# A strand and a helix against a PilZ domain-containing protein

One glutamine lay at the heart of the site on this target, a PilZ domain-containing protein from Desulfobacteraceae. Its backbone paired with the second strand of a 66-residue minibinder, while its side chain met the binder's first helix. All structures and outcomes here were computed rather than measured, each effect coming from a comparison of predicted interfaces.

Target sequence: MELKEKTAAYTSAEFRLDSPGIFFQFKLRTMAEEPMFALVNKESKAMGSLTPGDLIPMIYHFGDKTIPAEQRITRIKSVRDGSRIGYEDYYIVALEINENLYERPIKEAQ

Starting binder: QKPELKVELKDPDEIRVESTSGLSEEEANLLSEFLHIVREKMEKEGKKVTQEEFLRLFERYKKKNQ

Each variant was made from, and compared with, the working design, meaning the best binder up to that point. Mutations always refer to the binder.

## The helix across the target's sheet

In A28->G/L35->E, the alanine being replaced had only grazed target R16 and F23, and the leucine had rested on the central glutamine, target Q25. The binder's predicted grip loosened. G28 made a backbone hydrogen bond to target R16, and E35 hydrogen-bonded to Q25 but sat near target E14. Charge repulsion or a helix destabilized by glycine could have been responsible.

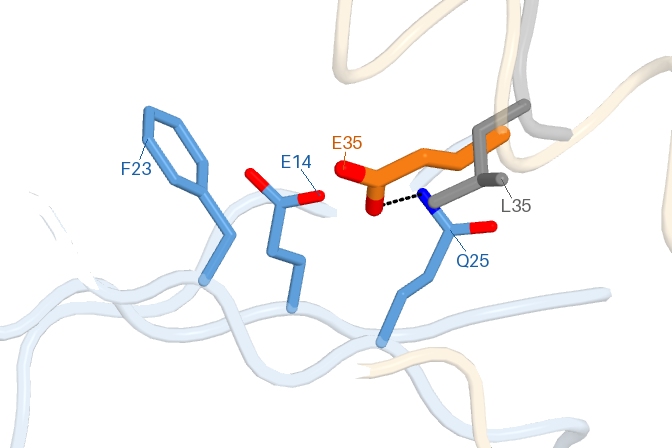
L35->E beside target E14, F23 and Q25, with the old side chain gray, the new one orange and target residues blue. Dashes in these pictures mark polar contacts in a single prediction; the discussion ignores those that don't recur across predictions.

R39->K changed an arginine that had lain against target K27. This variant was predicted to bind worse. The lysine hardly reached K27, and binder H36 lost its hold on target T11, which suggested that positive charge alone could not stand in for the arginine.

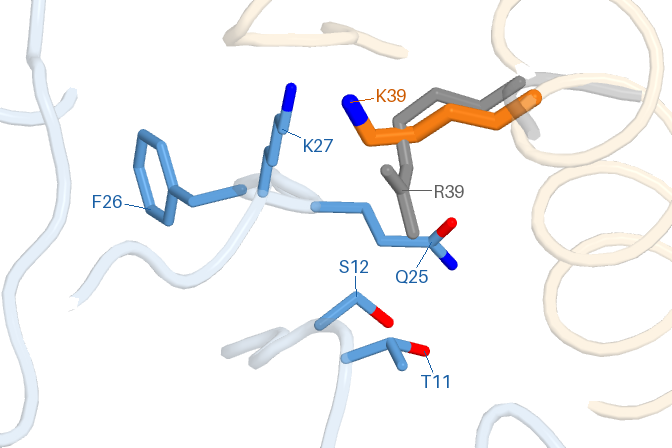
R39->K with target T11, S12, Q25, F26 and K27.

A28->Q lengthened the alanine at the fringe of target R16 and F23. In short, better binding was predicted, and this became the working design. Q28 lay against the F23 ring, and binder T20 now touched the same ring and hydrogen-bonded to the backbone of target G21. The gain probably came from covering the aromatic side chain and settling the neighbouring binder loop.

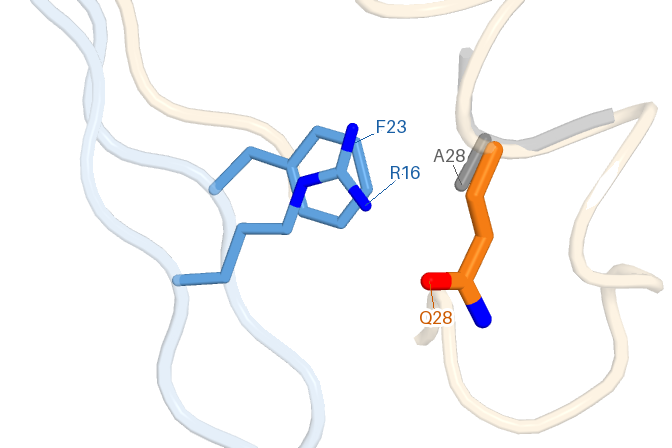
A28->Q with target R16 and F23.

R39->M replaced an arginine that now bonded to the backbone of target T11 as well as touching K27. Computed affinity turned out lower. Methionine spread over target Q25, F26 and K27, but could not supply that hydrogen bond, and binder T20 let go of G21 and F23. The added packing apparently did not cover those losses.

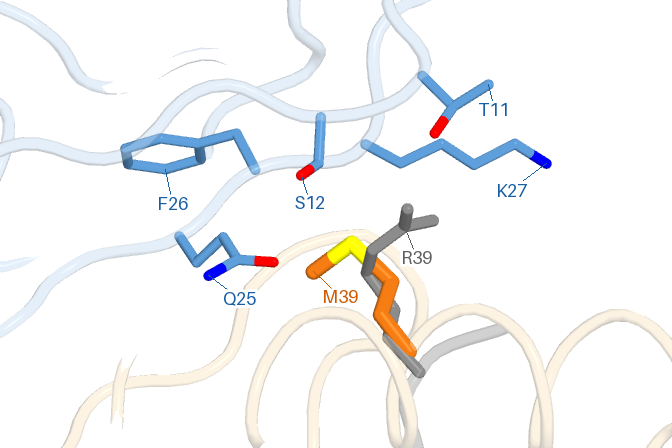
R39->M among target T11, S12, Q25, F26 and K27.

I37->D put an acid where isoleucine had leaned on target K65. By the model's reckoning, it was a far weaker binder than the working design. The aspartate kept the contact and added a salt bridge, while binder T20 lost its backbone pairing with target G21. An ion pair with a flexible lysine may have been poor compensation for aspartate's low helix propensity.

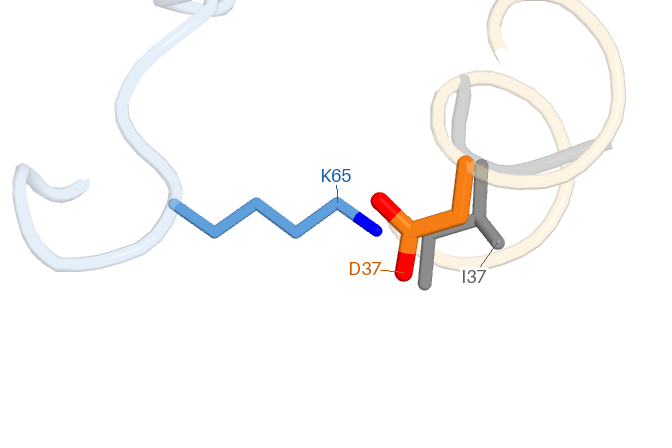
I37->D next to target K65.

## The paired strand and the adjoining helix

V17->F/R39->E changed both a valine whose backbone paired with target F23 and the arginine beside target T11 and K27. The modelled grip loosened greatly, and the binder could no longer be placed reliably on the target. A bulky ring might have crowded the strand, or the charge reversal might have been costly, but there were no dependable contacts to tell which.

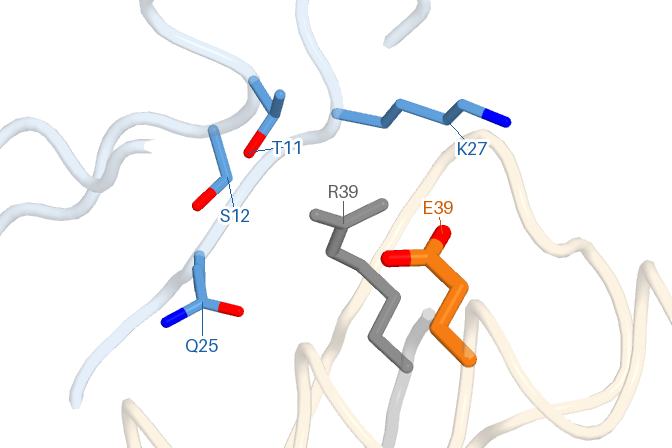
R39->E with target T11, S12, Q25 and K27.

E14->Y replaced a strand glutamate that had touched target F26 and hydrogen-bonded to S44 and the backbone of N41. The variant was expected to bind much worse. Tyrosine lay against F26 and N41 but made neither bond, so this corner seemed to prefer a carboxylate that could accept hydrogen bonds over extra aromatic surface.

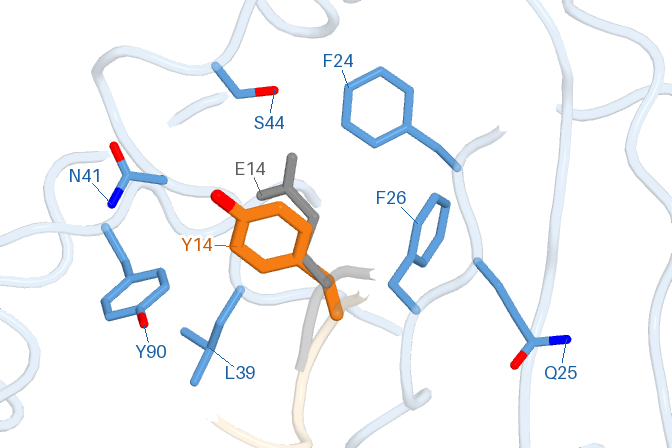
E14->Y with target residues including F26, N41, S44 and Y90.

R39->N shortened the side chain that had reached target T11 and K27. The prediction, briefly, was much worse binding. Asparagine found no lasting partner, and binder S19 and T20 both lost their backbone bonds to target G21. It was probably too short to span the gap, besides being a poor helix former.

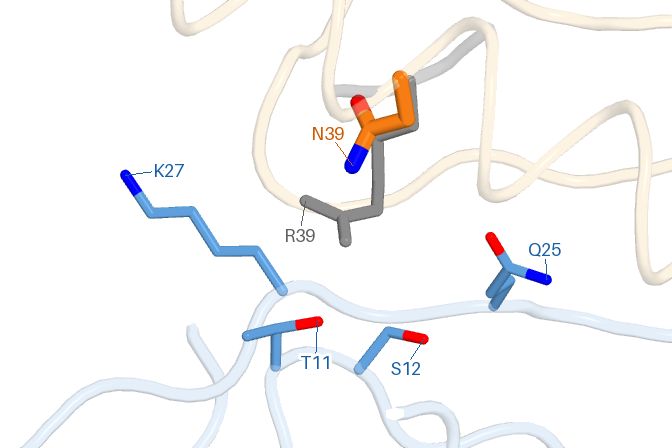
R39->N with target T11, S12, Q25 and K27.

S19->A/Q28->E altered a loop serine paired with target G21 and the glutamine covering target F23. Predicted affinity came out far lower. A19 kept the backbone bond, whereas E28 traded the ring for a salt bridge with target R16, and binder T20 lost its contacts. Uncovering F23 was a plausible cause, although neither mutation was tested alone.

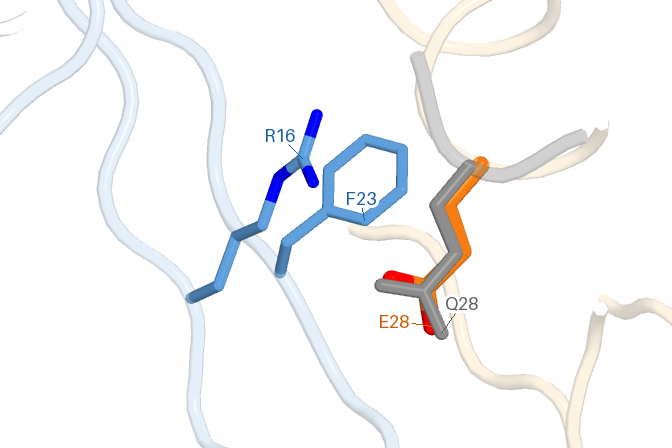
Q28->E with target R16 and F23.

## Around the central glutamine

L35->M/H36->N changed a leucine then resting on target F23 and a histidine with many partners. That histidine had hydrogen-bonded to target T11, S12, Q25 and the F62 backbone, and touched H61 and K65. The model rated the variant a stronger binder, and both mutations were carried forward. M35 spanned F23 and Q25, while N36 kept the contacts with S12, Q25 and H61. Methionine's reach or asparagine's smaller polar group may have improved the fit, but the credit could not be divided.

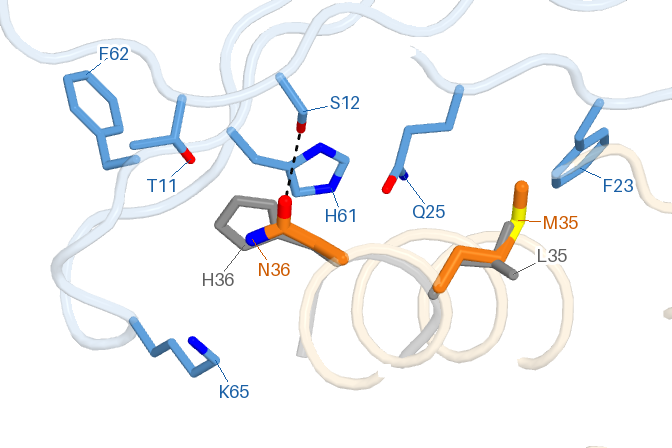
L35->M/H36->N with target T11, S12, F23, Q25, H61, F62 and K65.

I15->V/L31->A trimmed an isoleucine whose backbone paired with target Q25 and a leucine lying on target F23. The predicted hold slackened sharply. V15 preserved the pairing, but A31 had no stable contact with the target. Lost cover on F23 could explain this, as could thinner packing between the binder's own strand and helix.

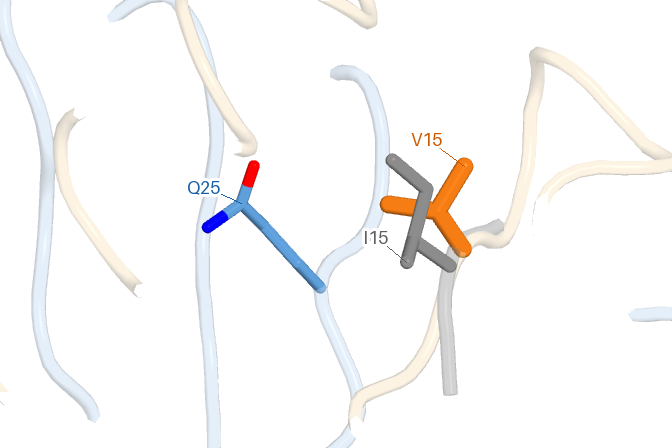
I15->V opposite target Q25.

R39->K was tried again in the new background, where the arginine simply rested on target K27. Here it was predicted to bind much worse. Lysine hydrogen-bonded to target Q25 and touched Q25, F26 and K27, so its own contacts did not explain the result. Losses elsewhere may have mattered, including the salt bridge from binder E18 to target K45.

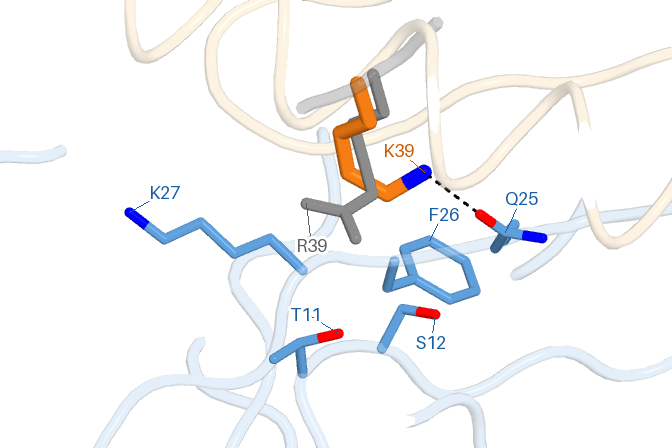
R39->K beside target T11, S12, Q25, F26 and K27.

## Along the strand edge

D13->E lengthened a loop aspartate that had paired with and leaned on target K27 while forming a salt bridge with R29. The forecast was essentially no change in binding, and the working design kept its aspartate. Glutamate retained the backbone bond and salt bridge, shifting its packing to target L39 and Y90. Either acid seemed able to do the job.

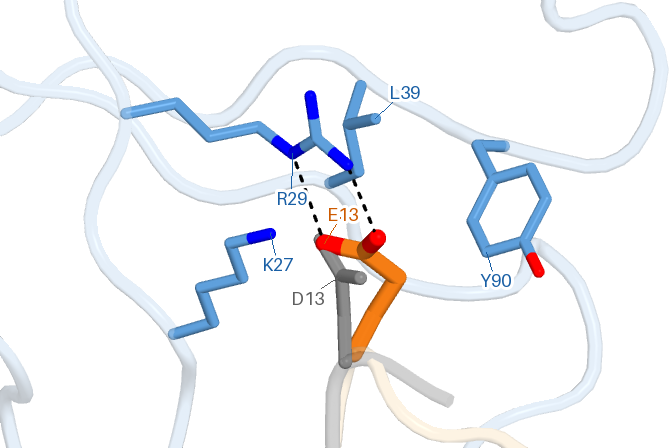
D13->E with target K27, R29, L39 and Y90.

I15->S placed a small polar residue at the position paired with target Q25. Modelled affinity fell steeply, and no trustworthy binding arrangement emerged. Since serine offers the same backbone groups, the branched, hydrophobic isoleucine had probably been holding the binder's strand in shape for pairing.

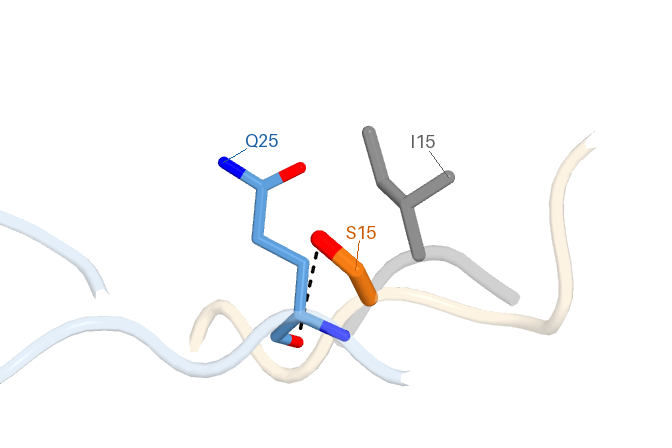
I15->S opposite target Q25.

E18->M removed a glutamate that had lain on target I22 and formed a salt bridge with K45. The model judged this a much weaker binder than the working design. Methionine only brushed target P20, G21 and I22, and binder S19 lost its backbone bond to G21. The charge pair had likely helped to fasten this end of the strand.

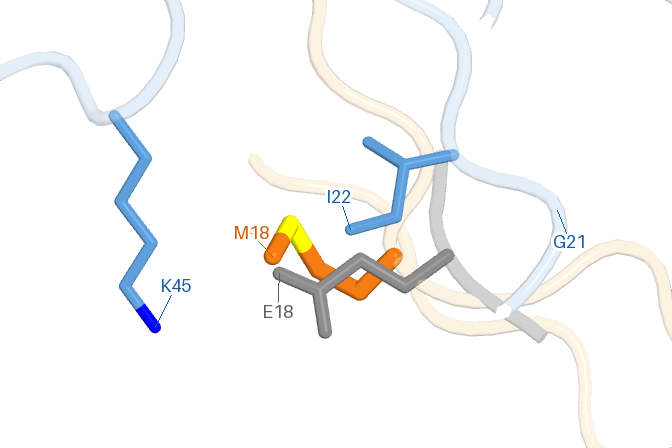
E18->M with target G21, I22 and K45.

## The helix face over the target's edge strand

R39->L exchanged the arginine resting on target K27 for a branched hydrophobic residue. The predicted grip tightened, and the mutation joined the working design. Leucine settled on target Q25 and F26, and binder N36 gained hydrogen bonds to target T11 and the F62 backbone. Methionine and lysine had also reached Q25 and F26 without benefit, so leucine's compact shape may have seated the helix better. Methionine, however, had been tested only before positions 35 and 36 changed.

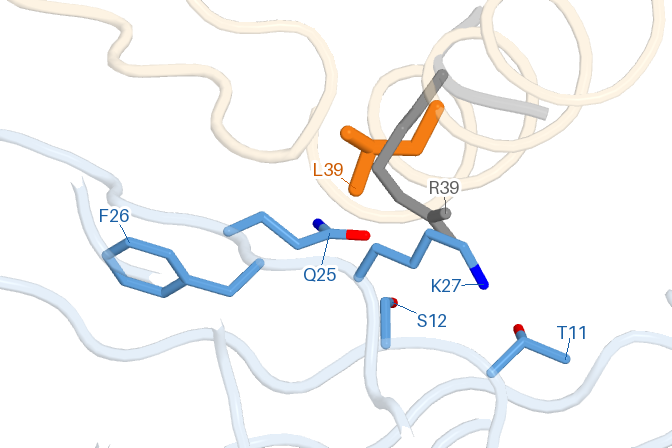
R39->L with target T11, S12, Q25, F26 and K27.

S21->E/M35->K changed a loop serine that skimmed target D18 and G21, and the methionine spanning target F23 and Q25. This variant was computed to bind worse. E21 made no persistent contact, while K35 stayed on Q25 and formed a salt bridge with target E14 but left F23. Giving up the ring, or bringing an acid near target D18, may have outweighed the new charge pair.

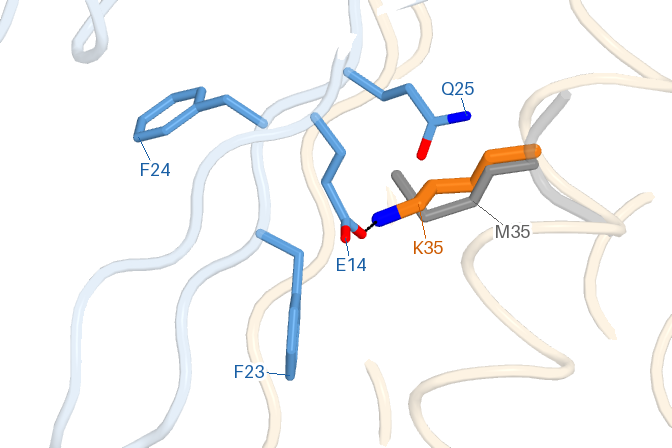
M35->K with target E14, F23, F24 and Q25.

## The whole interface

The best design overall carried A28->Q/L35->M/H36->N/R39->L. It was predicted to bind far better than the starting binder, with a confidently modelled interface.

Final binder: QKPELKVELKDPDEIRVESTSGLSEEEQNLLSEFMNIVLEKMEKEGKKVTQEEFLRLFERYKKKNQ

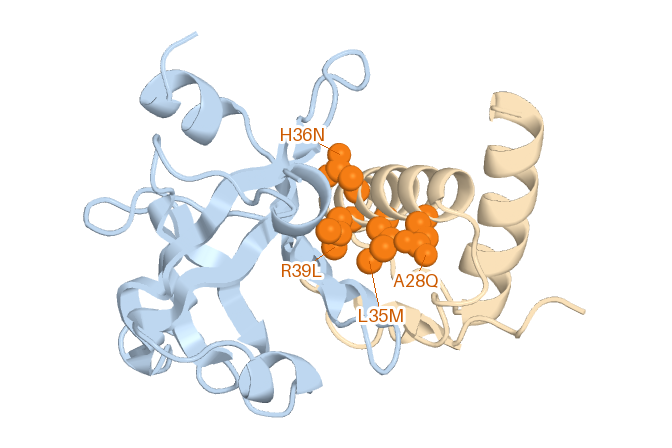
The final complex, with the target pale blue, the binder pale orange and side chains that differ from the start as orange spheres.

The predictions favored a binder whose backbone, from D13 to T20, paired with target K27, Q25, F23 and G21, with branched hydrophobic residues retained at binder positions 15 and 17. Acids flanked this pairing: aspartate or glutamate at 13 for target R29, glutamate at 14 for target S44, and glutamate at 18 for target K45.

On the helix, they favored covering target F23 with the uncharged Q28, L31 and M35, helped by T20 from the loop. The preferred combination also had a small hydrogen-bonding residue at 36 for target T11 and S12, isoleucine at 37 against target K65, and leucine at 39 over target Q25 and F26.

They disfavored a small polar residue at 15, bulky uncharged replacements for the strand's glutamates, and lysine or asparagine at 39. New salt bridges from binder positions 28, 35 and 37 all appeared in variants predicted to bind more weakly, so keeping uncharged packing there looked the safer choice.